# Side-chain recognition between a minibinder and an Impact N-terminal domain-containing protein

Target sequence: MSDREAEFPSYKIIYRQGNGFYEEKKSKFIAQIAPVESEEAALRFIESVKKKYYDARHNCTAFVIGNNSQLTRCSDDGEPGGTAGKPILEVLLGAKVTNAAAVVTRYFGGTLLGTGGLVRAYTQAAQAALQDAGIGLMEYGAEITVEVDYPDVSKVQYFFSSKKIEITEARYTEKAAFDICIPAGQRELIREELIRLSAARARITVTKEGYYMNKEYDEP

Starting minibinder sequence: GNEEKNEAIIEYLEEMAFILKRLKEYGIDPNEQRDRIENYVDEIKELAEDNEELREKLSEFMEEFPKLSPEELYERVMKIKEDYLKQ

The two are predicted to dock like this:
């Protein structure tokens, strides 16, 4: 069971599209960050933001894709080299999030910031958008159907509640069936307890395996 | 200093030119961006308090703004920038 955690490590993602804003000496930095699961989705998101801010000379971007953050890209979009795209990318990598794309749009405000000022401003805007988006944890797990006789229902439901396991669907026919999603590292322990609670009457079927969001995760 | 003012003026003129180029490219009515362009003109005028030629050209540009196409407006801004750089 612990070897599955090493084989399928958890990784961090963002919950939703986030927005950030930063202003320095009247220059405006408008940040948007979105969850994306592919390079194609990242590029579609980037293009949509560029169309929205078609009147901005700079729509600087970064994205990270993959469970191991194996695909990274960034762009300065007319800013001096290394002053925008890389700072945005470093915000994502520093938070250790993946499957995210960020765009920071700049409008000139009358005072040139210099390279150091640009680096700091792009960083601040991207950090604000990331904070707004929220960070979630993806863990390897399984979808399981637990079928029990009706006398066992209350004990099984109490067990799920005590372990903070959400029942995603319940079906009531000749027996009660509950669909749950549990982490791979807990699967055998939960299976064993369900067998014990039901005196081996429970039927437990793994229907799917993959990565699922940990609903109890709270980024510090 | 005068160097910082010159750089800011050029940057504002380049921002204006870029907006106008995009309006032409996308076939958008220049009035959609009039307020932003007017703000840039006002900012340039504040920086160029002692440059009467530039201020007059920008005033004429804004008076003609509702009458001209994005392409005509773009060429006007580029000419203003070229004349400024020759000073």

The target was an Impact N-terminal domain-containing protein from Lachnospiraceae, possibly a single domain of it. Its site centered on the loop from Y54 to R57 and on a second stretch from R106 to L112, running from a strand into a glycine-rich loop. The 87-residue binder met it mainly through helix 1, with help from helix 2 and the connecting loop. All structures were models, and every effect on binding was computed from them, not measured.

## 1. I19V and L23Y

In binder helix 1, I19 grazed target D55 and L23 lay against target Y54. The first variant combined I19V with L23Y.

Predicted affinity fell. The new residues kept the same partners, but binder E11 lost its salt bridge to target R57, and binder Q33 its hydrogen bonds to Y54 and D55. The changed bulk may have shifted the binder, though neither substitution was tested alone.

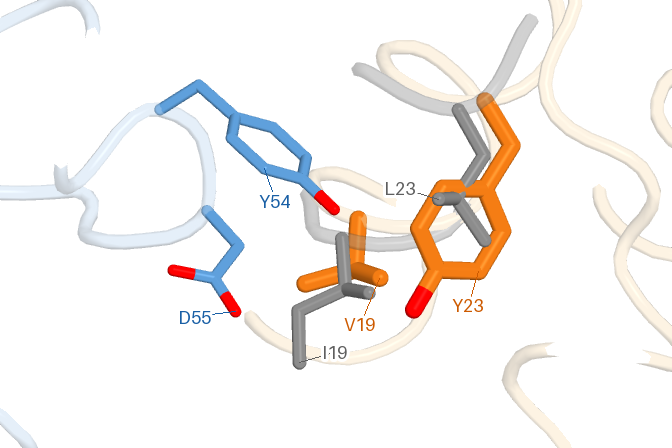
L23Y and I19V near target Y54 and D55, with old side chains in gray, new ones in orange and target residues in blue. The close-ups each come from a single predicted structure, whose polar contacts are dashed; the discussion ignores those that don't recur across predictions.

## 2. E11N and R22K

Binder E11 paired with target R57 and rested on F108, while binder R22 packed against target Y54 and hydrogen-bonded to its backbone. E11N and R22K were introduced together.

The result was a predicted loss. The packing survived, but the salt bridge and the backbone hydrogen bond did not. Asparagine is neutral and lysine lacks arginine's branched donor group, yet the cost could not be assigned to either.

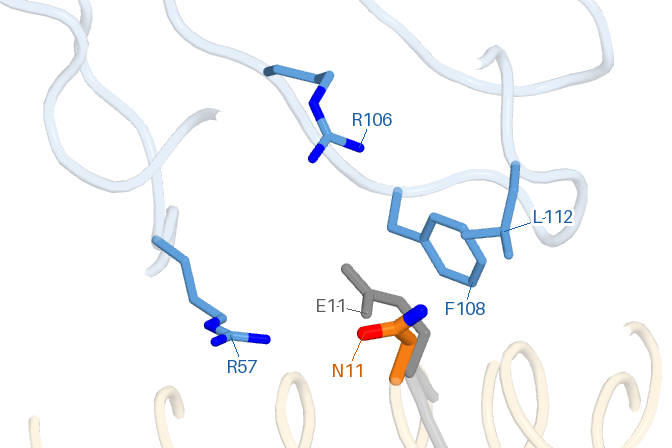
E11N with target R57, R106, F108 and L112.

## 3. Q33E

From binder helix 2, Q33 hydrogen-bonded to target Y54 and D55 and packed against the latter. Q33E exchanged its amide for a carboxylate.

Predicted affinity fell, and the model could not place the binder reliably. A plausible explanation was that glutamate removed a hydrogen-bond donor and brought negative charge close to D55.

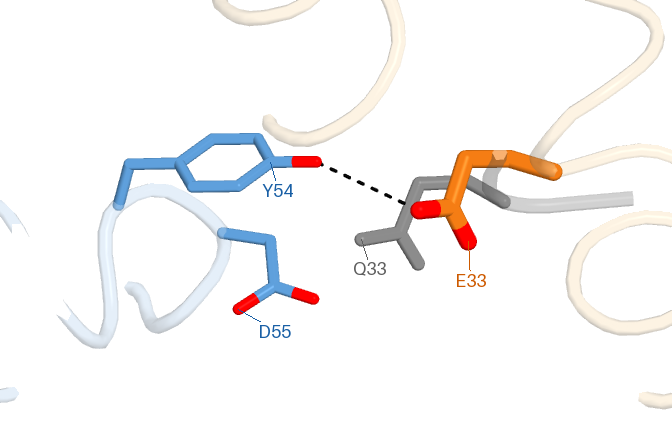
Q33E beside target Y54 and D55.

## 4. Y12W and F18A

Binder Y12 covered target F108 and G110 and hydrogen-bonded to the backbone of G109 and G110. Binder F18 lay along target D55, A56 and R57. This variant carried Y12W and F18A.

The pair brought a predicted loss, with no dependable binding arrangement. Tryptophan lacks the tyrosine hydroxyl and alanine leaves a ring's space empty, so either could have been responsible.

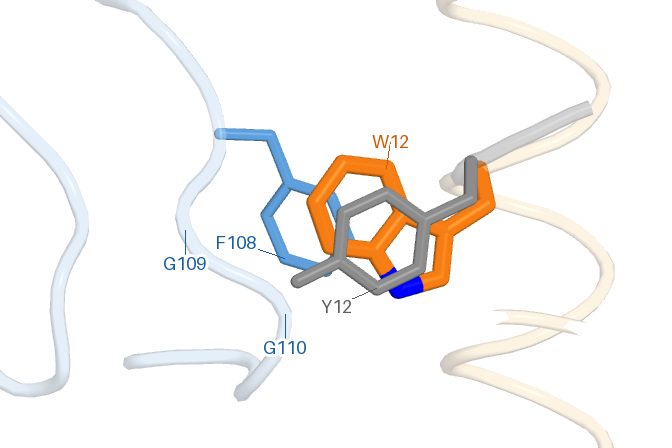
Y12W with target F108, G109 and G110.

## 5. E11F and L23V

E11F replaced the binder glutamate that touched target R57 and F108, and L23V shortened the leucine against target Y54.

Predicted affinity fell sharply, and the binder's position became uncertain. A bulky, nonpolar ring may have fitted poorly beside R57, or valine, a weaker helix former, may have unsettled the packing at Y54.

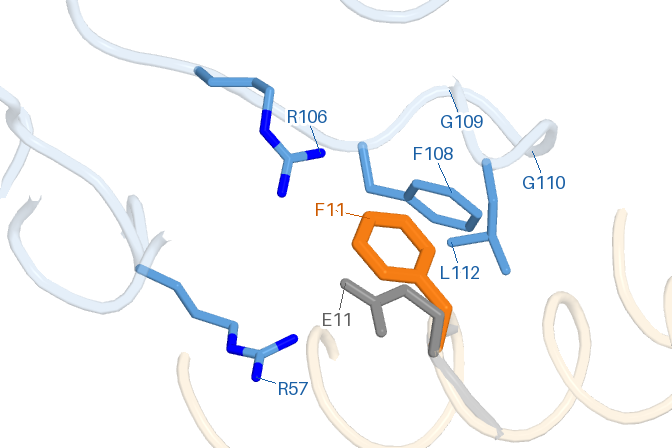
E11F, overlaid on the earlier design's pose, with target R57, R106, F108, G109, G110 and L112.

## 6. F18H

The ring of binder F18 rested on target D55, A56 and R57. F18H substituted a smaller, polar ring.

A large predicted gain made this the best design so far. H18 preserved the packing and added hydrogen bonds to the backbone of target Y54 and A56. Histidine probably suited the loop because it offers a flat face together with nitrogens that can engage exposed peptide groups.

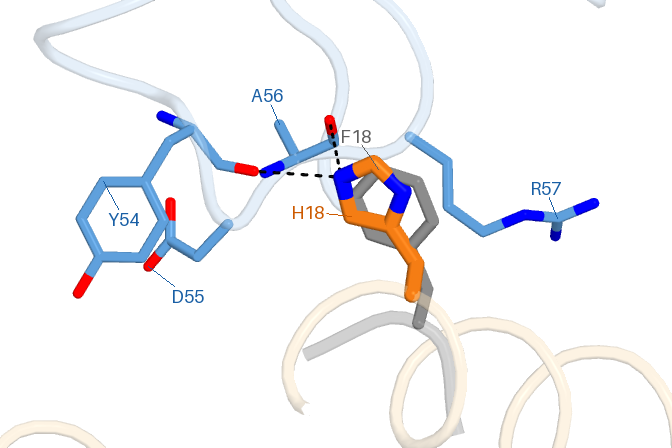
F18H against target Y54, D55, A56 and R57.

## 7. H18F and R36Q

H18F restored phenylalanine where histidine had bonded to the target backbone. R36Q altered the helix 2 arginine that formed a salt bridge with target D55 and packed on Y107.

Predicted affinity fell. F18 packed without hydrogen bonding, Q36 found no lasting partner, and binder E11 lost a contact with target L112. Since F18H alone had produced a large predicted gain, its reversal was a likely contributor.

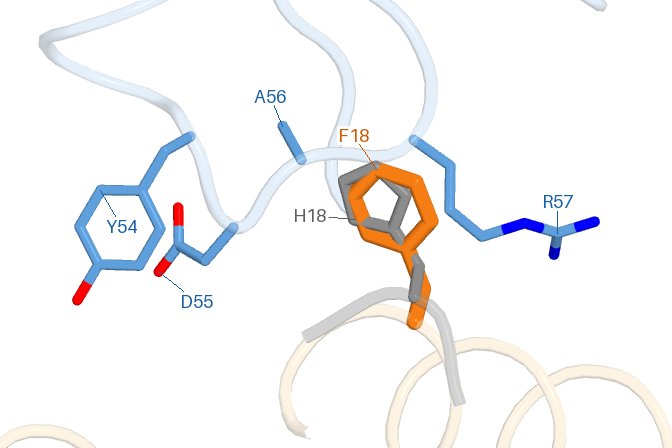
H18F with target Y54, D55, A56 and R57.

## 8. E14T

Binder E14, in helix 1, both packed against target R57 and formed a salt bridge with it. It was replaced in E14T.

This gave a predicted loss. T14 still touched R57, but the ion pair was gone, suggesting that the glutamate's charge and reach mattered more than simple contact.

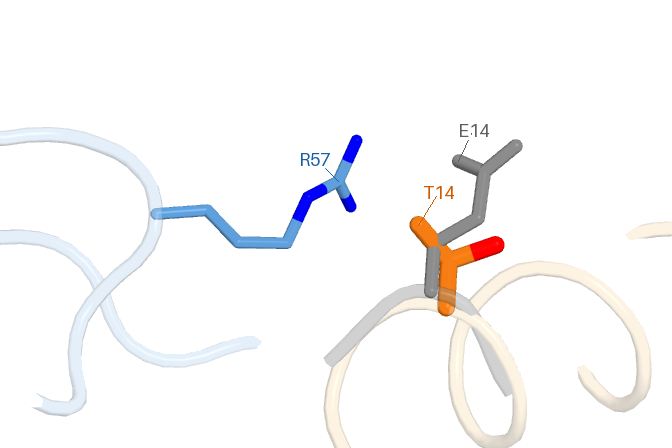
E14T beside target R57.

## 9. Y12N

Y12N put a small amide in place of the binder tyrosine that packed on target F108 and G110 and bonded to the glycine loop's backbone.

Predicted affinity fell steeply. N12 kept only a hydrogen bond to the G110 backbone. Binder A8 left target F108, H18 lost its bond to Y54, and I19 left D55. New contacts, from binder E11 to target R106 and binder R22 to Y54 and D55, did not compensate. The tyrosine ring had probably helped seat the whole helix.

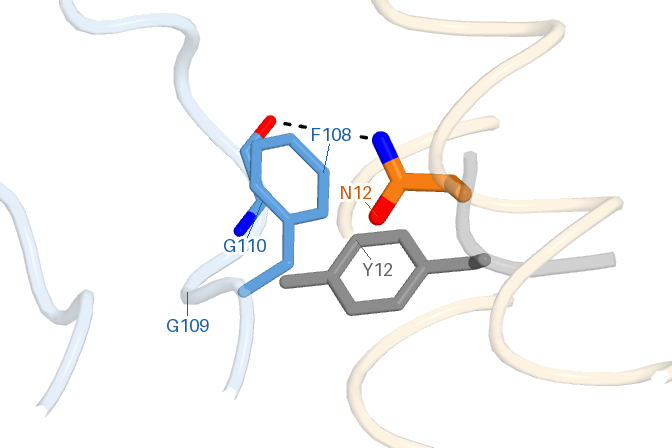
Y12N with target F108, G109 and G110.

## 10. E11R

In the best design so far, binder E11 paired with target R57 and packed on F108 and L112. E11R reversed its charge.

The predicted loss was large. R11 still touched F108 and hydrogen-bonded to target H58, but it sat close to target R57 and R106. Repulsion among the arginines was the likely cause.

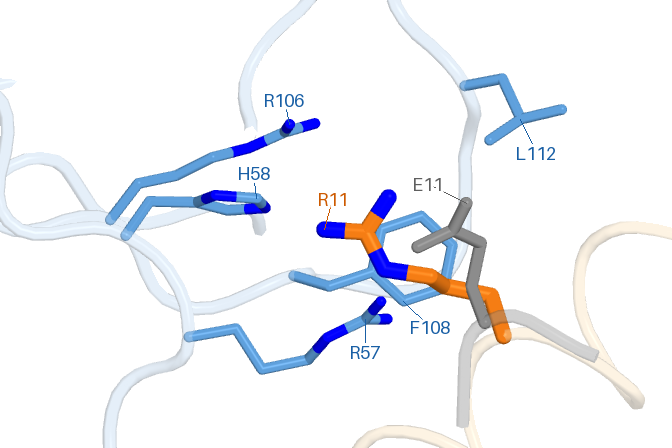
E11R among target R57, H58, R106, F108 and L112.

## 11. Y12K

Y12K exchanged the binder tyrosine lying over target F108 and the glycine loop for a flexible, positively charged chain.

Predicted affinity fell heavily, and no reliable pose emerged. Like asparagine, lysine presumably could not supply the broad, flat surface that tyrosine had laid against this patch.

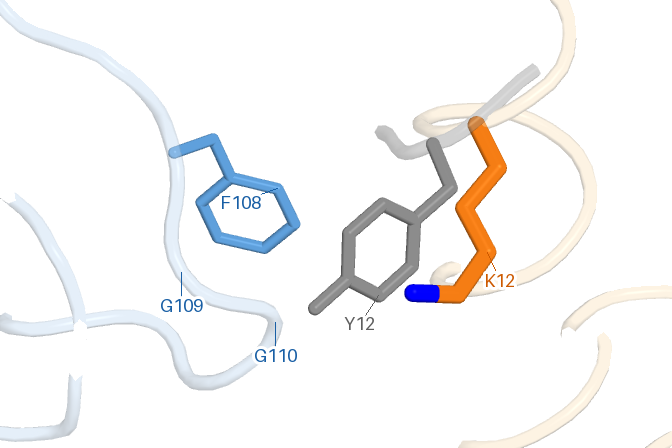
Y12K with target F108, G109 and G110.

## 12. E15Q and L23R

Binder E15 formed a salt bridge with target R57 and packed against it and F108, while binder L23 touched target Y54. The substitutions were E15Q and L23R.

Together they caused a large predicted loss and left the docking uncertain. One removed an acid beside R57, and the other put charge into a hydrophobic contact. Either was a plausible cause.

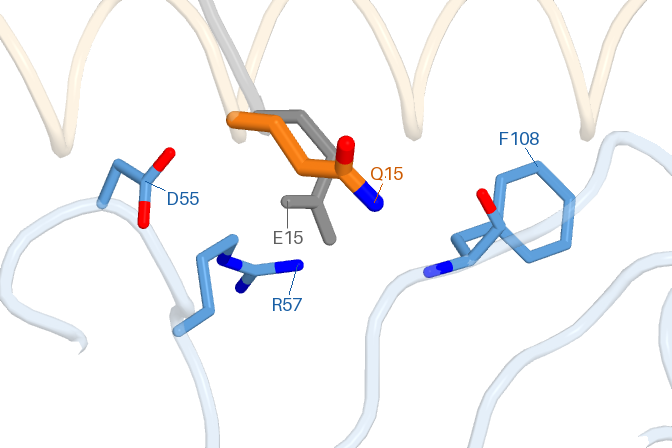
E15Q near target D55, R57 and F108.

## 13. R22K

In the best design so far, binder R22 packed on target Y54 without the backbone hydrogen bond it had made at the start. R22K was now tried alone.

Predicted affinity rose, and the variant became the best design so far. K22 likewise packed on Y54, so the contacts did not explain the gain. The result cast suspicion on E11N in variant 2, although that variant had also lacked H18.

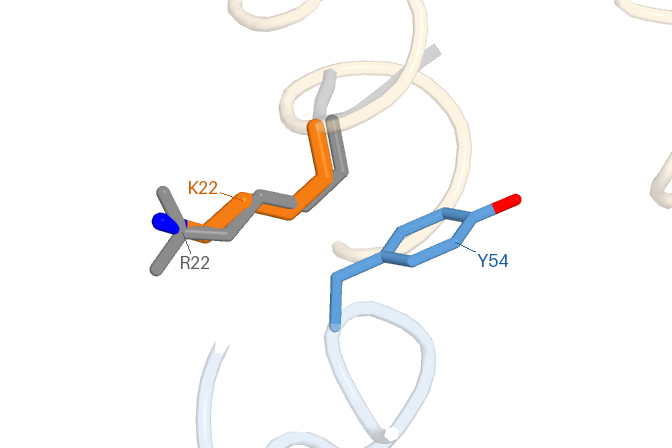
R22K against target Y54.

## 14. E7A and E15D

Near the start of helix 1, binder E7 touched target L112. Binder E15 paired with target R57 and packed on R57 and F108. E7A and E15D shortened both side chains.

A predicted gain followed, and both substitutions were carried forward. A7 stayed against L112, while D15 kept the salt bridge but gave up the packing. Alanine may have suited a leucine neighbor better, or aspartate may have paired with R57 more economically. Their effects were not separated.

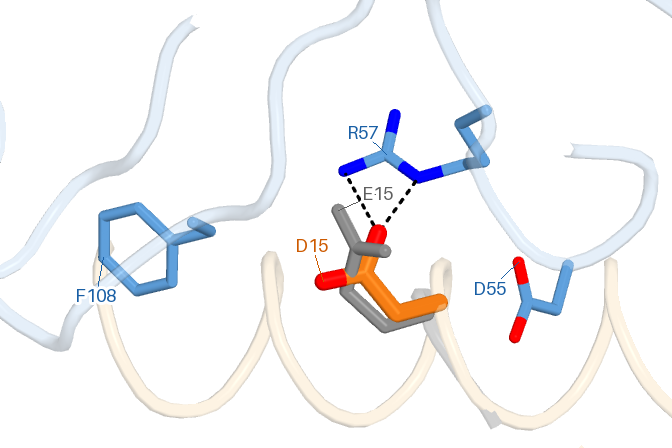
E15D with target D55, R57 and F108.

## 15. E11Q

Binder E11 now made a backbone hydrogen bond and a salt bridge with target R57, besides packing on F108 and L112. E11Q removed the charge while preserving the length.

Predicted affinity was essentially unchanged, and E11 was retained. Q11 kept the packing but neither polar link. The salt bridge thus appeared dispensable here, perhaps because binder E14 and D15 also served R57. This suggested that the loss with E11R owed more to added positive charge than to the missing acid.

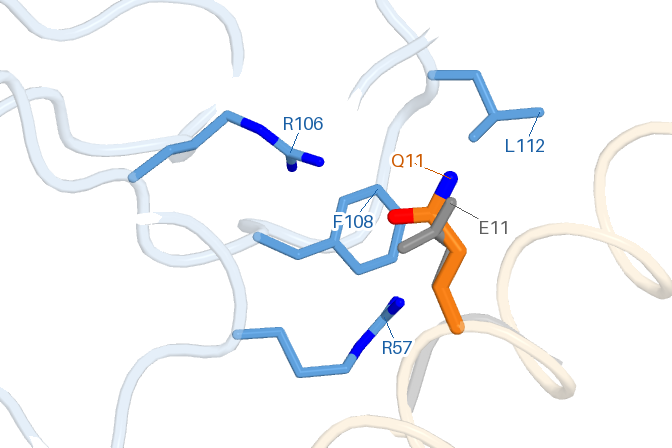
E11Q with target R57, R106, F108 and L112.

## 16. R36Q

Binder R36 packed on target D55 and Y107 and formed a salt bridge with D55. R36Q was tested on its own.

Predicted affinity held about level, and R36 stayed. Q36 made no persistent target contact, and binder Q33 also lost touch with D55. These interactions apparently added little overall, which pointed to H18F as the main liability in variant 7.

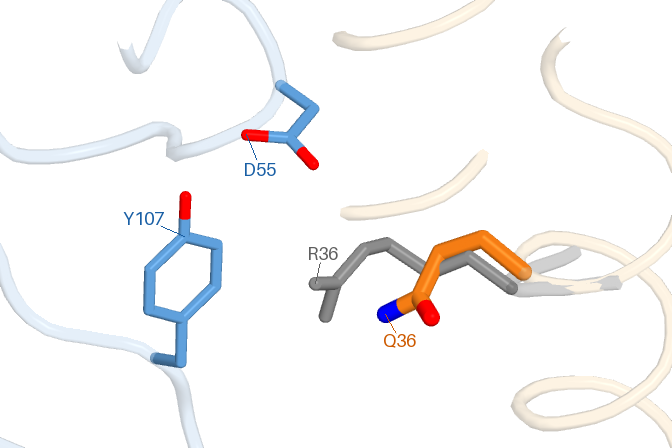
R36Q near target D55 and Y107.

## What the target wants from a binder

The best design overall was variant 14, carrying E7A, E15D, F18H and R22K. Its interface was modeled with confidence, and its predicted affinity was far above that of the start.

Final sequence: GNEEKNAAIIEYLEDMAHILKKLKEYGIDPNEQRDRIENYVDEIKELAEDNEELREKLSEFMEEFPKLSPEELYERVMKIKEDYLKQ

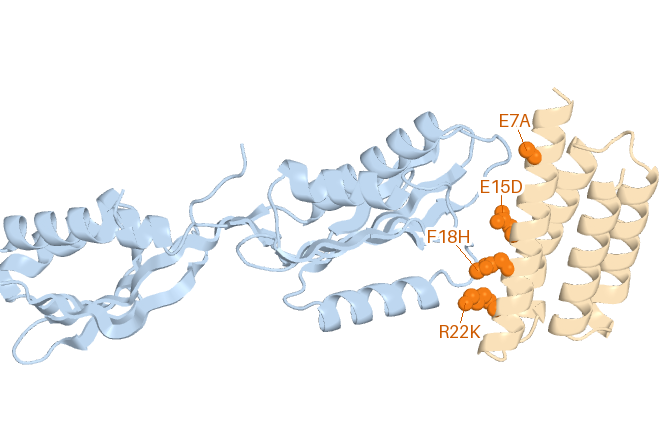
The whole final complex, with the target in pale blue, the binder in pale orange and side chains that differ from the start as orange spheres.

The predictions favored two rings on binder helix 1: tyrosine at 12, over target F108 and G110, and histidine at 18, bonding to the backbone of target Y54 and A56. Around target R57 they favored acids, with glutamate at binder position 14 and aspartate at 15, the latter tested only alongside alanine at 7, against target L112. Position 11 accepted glutamate or glutamine, both long enough to reach target F108 and L112.

Target Y54 was surrounded by binder K22, L23, Y26, I28 and Q33. Lysine was preferred to arginine at 22 once H18 was present. Every replacement of L23 accompanied a predicted loss, though always with a second substitution. Arginine at 36 appeared optional.

The predictions argued against arginine at binder position 11, asparagine or lysine at 12, threonine at 14, and an acid at 33 beside target D55.